Fitting a minibinder to a helical patch on a MarR-type protein

The target, an HTH marR-type domain-containing protein from Alteromonadaceae, posed a mixed chemical problem. Its largely helical site placed nonpolar side chains among several acids and a few bases, so a binder had to cover greasy surface without stranding charges away from water. All structures and binding changes described here were computed, and none was confirmed by measurement.

Target sequence: MVVGDFGKLIALVRNLMMAKLDDALKAYDLTSSQYGVLKTIVESKADTLATLCETMQHDKGAMSRILSRMEEKSLIVRKPCPDDGRAFKLALSDKALALYPQTVELVEEIYGQALKGAEPAEREQFFSVLEKCRDNLS

Starting binder, 88 residues: QGEMFKVLKKYQKKVEKVIKKAKKNPDEESLEKLERKAKIVKEVYSILKEILKDDDDPDDEDLKELIKQFKSLIKKLEKLIKELKKKN

The binder's first two helices lay across target L97, A98, P101 and V104, with salt bridges around them to target K39, E43, K79, E105 and E108. Both chains had a K39 and an E43. Each variant was compared with the incumbent, meaning the best design up to that point, and every change refers to the binder.

I40L altered a helix 2 isoleucine that packed against target P101, V104 and E105. On this prediction, the change would make binding no different. Leucine kept those partners and added Y100, and binder L8 reached target A98, while binder E43 lost its salt bridge to target K39 and its packing on Y100. Either branched side chain apparently fitted, and isoleucine stayed.

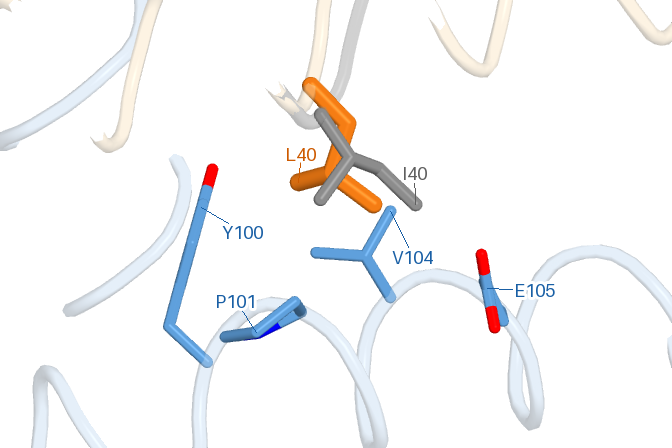
I40L beside target Y100, P101, V104 and E105, with the old side chain gray, the new one orange and target residues blue. Each close-up shows one of several predicted models, with close polar atoms joined by dashes; the text counts only contacts that most of the models share.

Y11H replaced a helix 1 tyrosine that lay on target P101 and E105 and hydrogen bonded to the latter. For this variant, the modelled interface bound about as well as before. Histidine touched only P101, so the tyrosine's hydrogen bond seemed dispensable. The incumbent stood.

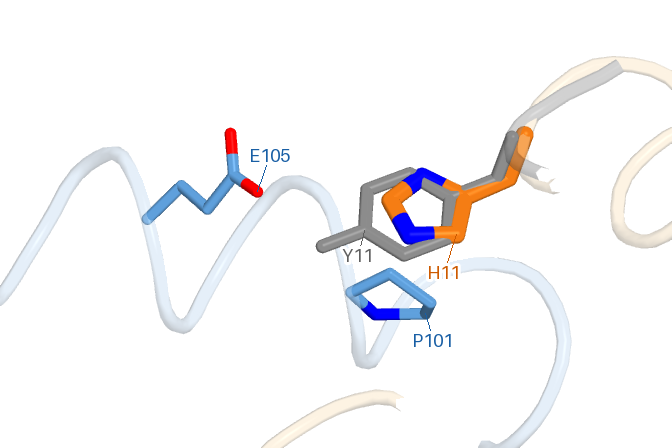
Y11H with target P101 and E105.

E43Y removed a helix 2 glutamate that paired with target K39, packed on V42 and Y100, and hydrogen bonded to Y100, but also sat near the like charge of target E43. The model said the change left binding about level. The pose shifted, with tyrosine lying against target I41, V42, L92 and L97 and hydrogen bonding to the L92 backbone. Binder Y11 and K37 lost their polar links to target E105, while binder K14 gained one. Gains and losses may have cancelled, and the change was not kept.

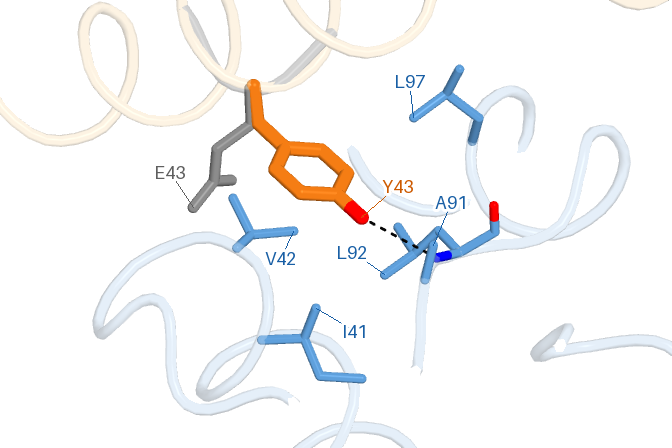
E43Y with target I41, V42, L92 and L97, the old binder laid onto the new pose.

E61K reversed a charge on helix 3, where the glutamate had no steady target contact. Predicted binding was essentially unchanged. Lysine found no partner either, probably being too remote to matter, and the incumbent remained.

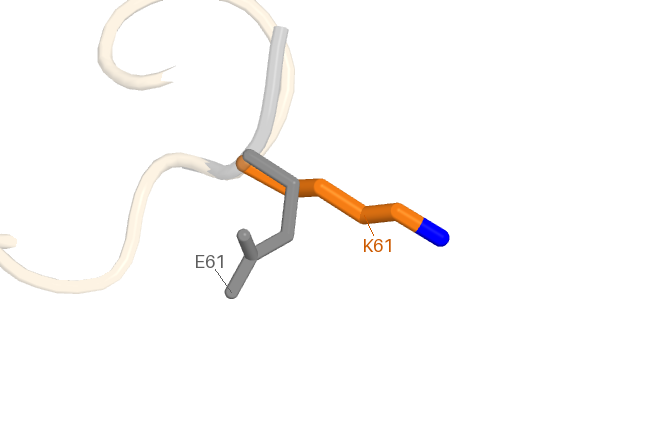
E61K, with no target residue close enough to draw.

M4Q/R36K/E43P changed the glutamate again, along with a methionine resting on target D94, L97 and A98 and an arginine salt bridged to target E108. The computed interface bound no differently to speak of. Glutamine touched target D94, K95 and A98, lysine only grazed E108, and proline kept just V42. Several salt bridges went, but so did the like-charge pairings of binder K39 and E43, and binder K14 picked up target E105. That may have balanced the account. None of the three was carried forward.

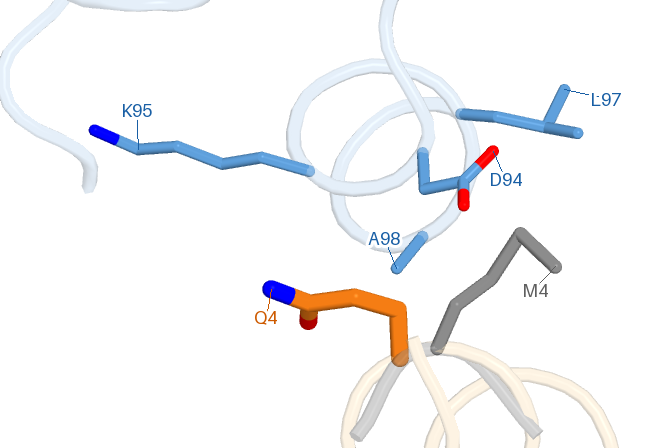
M4Q with target D94, K95, L97 and A98.

Q1H changed the N-terminal loop residue, which only brushed target D94. The model said this greatly weakened the interface. The variant could not be placed on the target with confidence and was dropped. So light an original contact did not explain the result.

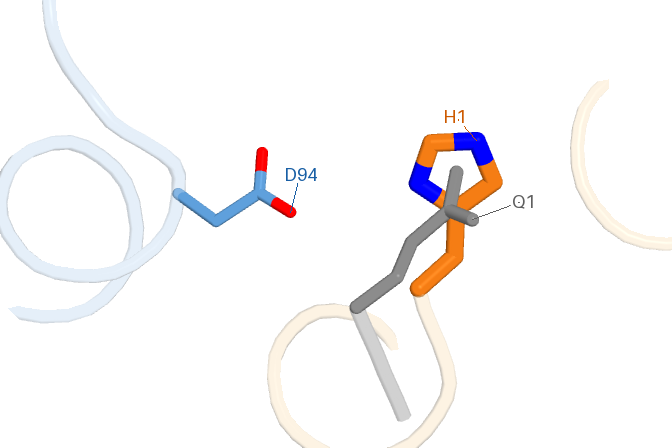
Q1H near target D94, the variant laid onto the earlier design's pose.

Y11W put a larger ring in place of the tyrosine on target P101 and E105. On this prediction, it would make binding stronger. Tryptophan retained both contacts and the hydrogen bond to E105, and binder L8 now also touched target A98. The broad indole plausibly covered the proline better than tyrosine or histidine had, while still offering an NH to the acid. This became the incumbent.

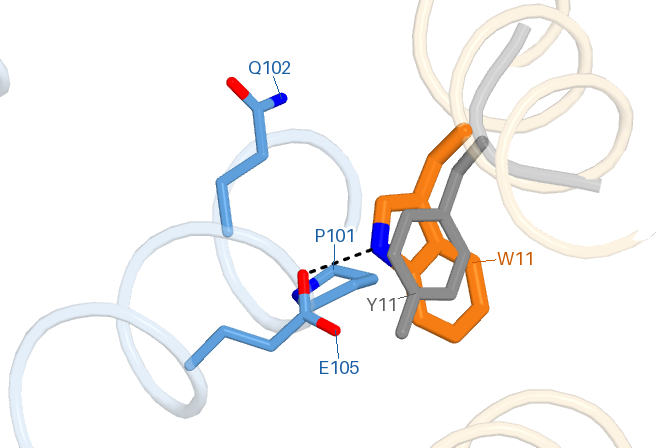
Y11W with target P101, Q102 and E105.

Q1K/K14L/E43L changed a glutamine now resting on target D94, a helix 1 lysine without steady contacts, and the glutamate bridging to target K39. For this variant, the interface was predicted to bind worse. K1 hardly reached D94, L14 had no steady partner, and L43 met target V42 and E43 without polar bonds. Leucine beside an acid may have been costly, but no single change could be blamed, especially as other replacements at 43 had been tolerated. The incumbent stayed.

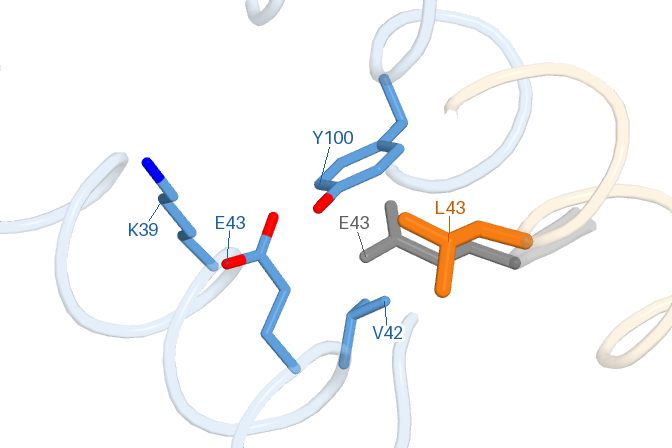
E43L with target K39, V42, E43 and Y100.

I47L altered a helix 2 isoleucine lying against target V42 and L97. The model said the interface was left about as strong. Leucine touched the same pair, suggesting that this nonpolar spot was indifferent to where the side chain branched. Isoleucine was retained.

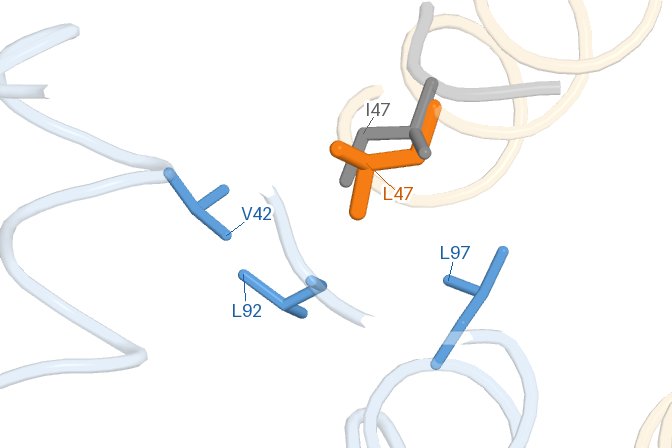
I47L with target V42, L92 and L97.

K20A trimmed a helix 1 lysine that had no steady hold on the target. Binding was expected to be much the same. Alanine likewise lay outside the interface, and the change was not adopted.

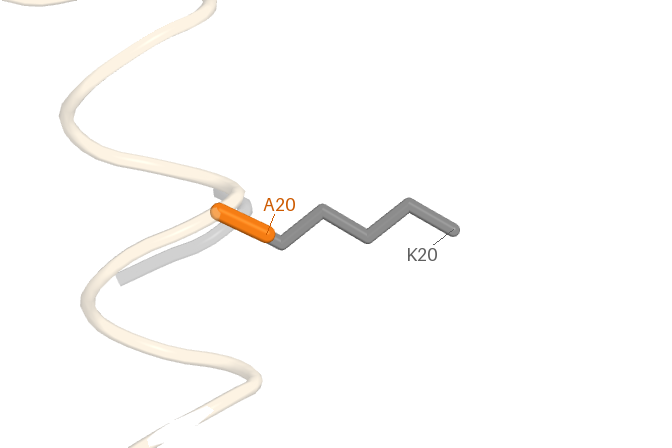
K20A, with no target residue near enough to show.

Q1N/F5I/Q12A shortened the glutamine on target D94 and replaced two helix 1 residues that lacked steady target contacts. The modelled interface bound better. N1 still packed on D94 and added a hydrogen bond to it involving backbone, while I5 and A12 stayed clear of the target. That bond may have anchored the terminus, or the other changes may have settled the helix, alanine being a good helix former. Their shares could not be separated, and all three joined W11 in the new incumbent.

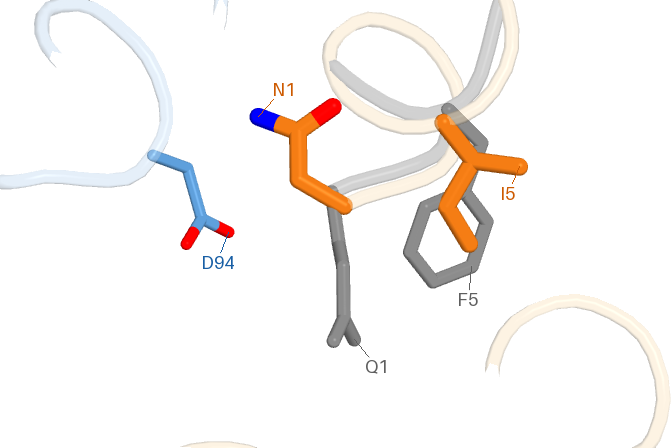
Q1N and F5I, with target D94.

I40M put a flexible, unbranched side chain in place of the isoleucine on target P101, V104 and E105. The model said this weakened the interface. Methionine kept those partners, but binder R36 stopped packing on target E108 and binder E43 lost its bridge to target K39. The tolerated I40L had lost that bridge too, so the likelier cause was that methionine gave a less firm fit than either branched residue. It was discarded.

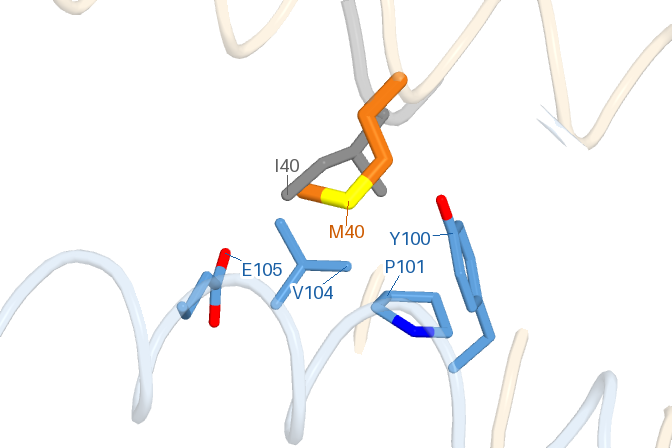
I40M with target Y100, P101, V104 and E105.

W11H/R36A/I47L replaced the tryptophan on target P101 and E105, the arginine paired with E108, and the isoleucine on V42 and L97. On this prediction, the set would make binding weaker. Histidine kept only P101, alanine scarcely reached E108, and leucine held both its contacts. Since I47L alone had been neutral, and histidine had earlier only matched tyrosine, losing the indole probably contributed, perhaps along with the lost salt bridge. The incumbent held.

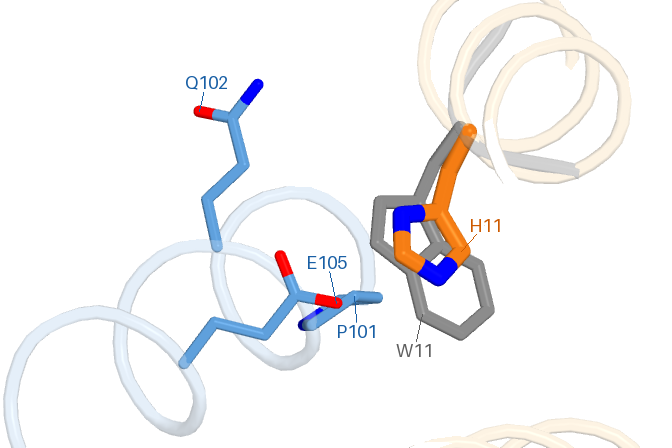
W11H with target P101, Q102 and E105.

M4G/V7A/L8E changed three helix 1 residues that together covered target D94, L97, A98 and P101. The predicted interface bound far worse. The binder took a different pose, with E8 against target T48, L49 and F88 and hydrogen bonded to the L49 backbone, while G4 and A7 made only glancing contacts. Shrinking two nonpolar side chains and charging a third probably left little to hold the original patch. The variant was dropped.

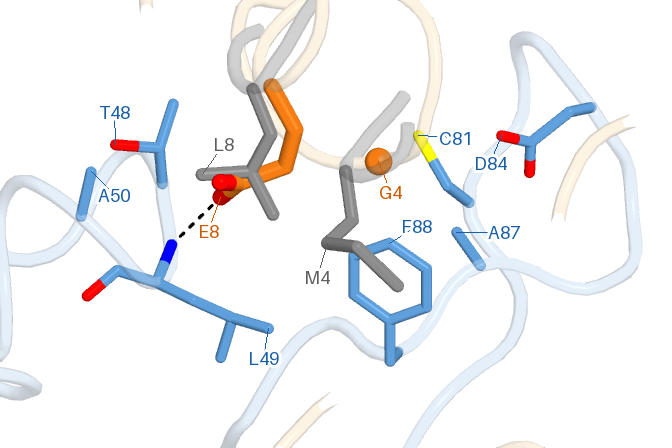
L8E and M4G with target T48, L49, C81, D84 and F88, the old binder laid onto the new pose.

L8K changed only the leucine nestled against target L97, A98 and P101. The model said it severely weakened the interface, and no reliable pose emerged. Burying a charge against those nonpolar residues would likely cost hydration with nothing in return. Leucine stayed.

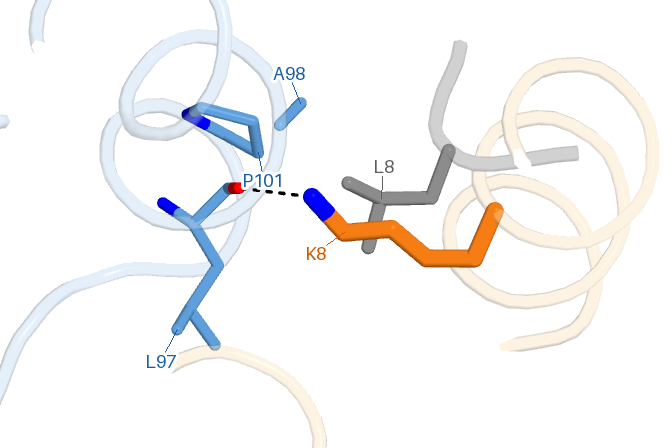
L8K with target L97, A98 and P101.

L8Y offered an aromatic ring to the same three target residues. On this prediction, it would make binding much weaker. Tyrosine packed on L97 and P101 and hydrogen bonded to the L97 backbone, but no longer touched A98. Binder M4 also lost target D94, and binder V44 lost target L97. The ring probably wedged its neighbours away, suggesting that size mattered here as well as charge. It was not kept.

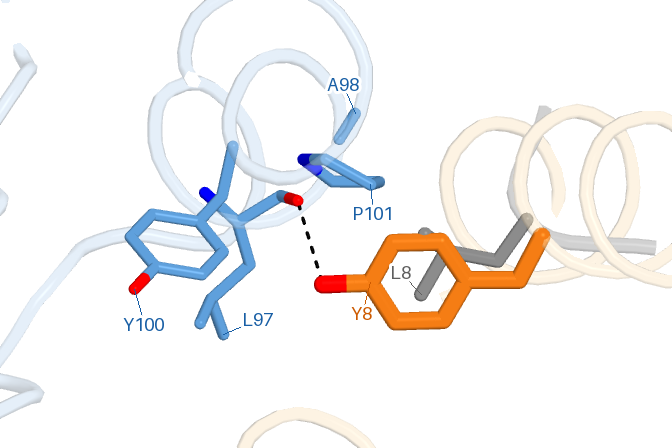
L8Y with target L97, A98, Y100 and P101.

The best design overall was therefore Q1N/F5I/Y11W/Q12A, which had a confidently modelled interface and was predicted to bind better than the start.

Final sequence: NGEMIKVLKKWAKKVEKVIKKAKKNPDEESLEKLERKAKIVKEVYSILKEILKDDDDPDDEDLKELIKQFKSLIKKLEKLIKELKKKN

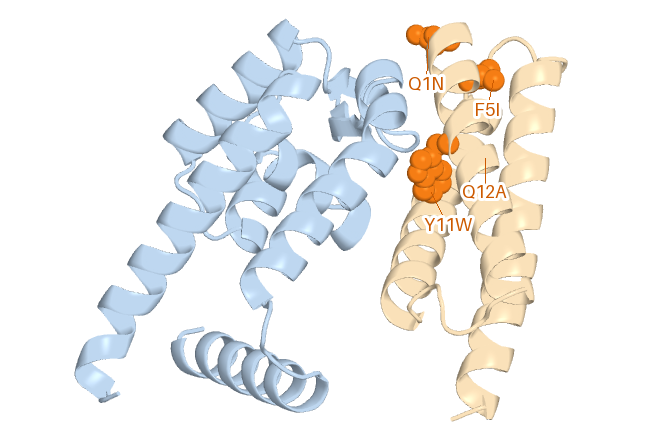
The final complex, with the target pale blue, the binder pale orange and side chains that differ from the start as orange spheres.

For this target, the predictions favored a snug nonpolar centre over target L97, A98, P101 and V104. Binder position 8 was best left as leucine, supported by M4, V7 and V44. Position 11 favored tryptophan, covering target P101 and hydrogen bonding to E105, and positions 40 and 47 accepted isoleucine or leucine. Asparagine at position 1, beside target D94, was favored in company with I5 and A12. Around the rim, binder R36, K37, E43 and D54 paired with target E108, E105, K39 and K79, though several of these bridges proved exchangeable. The predictions argued against charge or aromatic bulk at position 8, stripping the nonpolar face of helix 1, methionine at 40 and histidine at 1.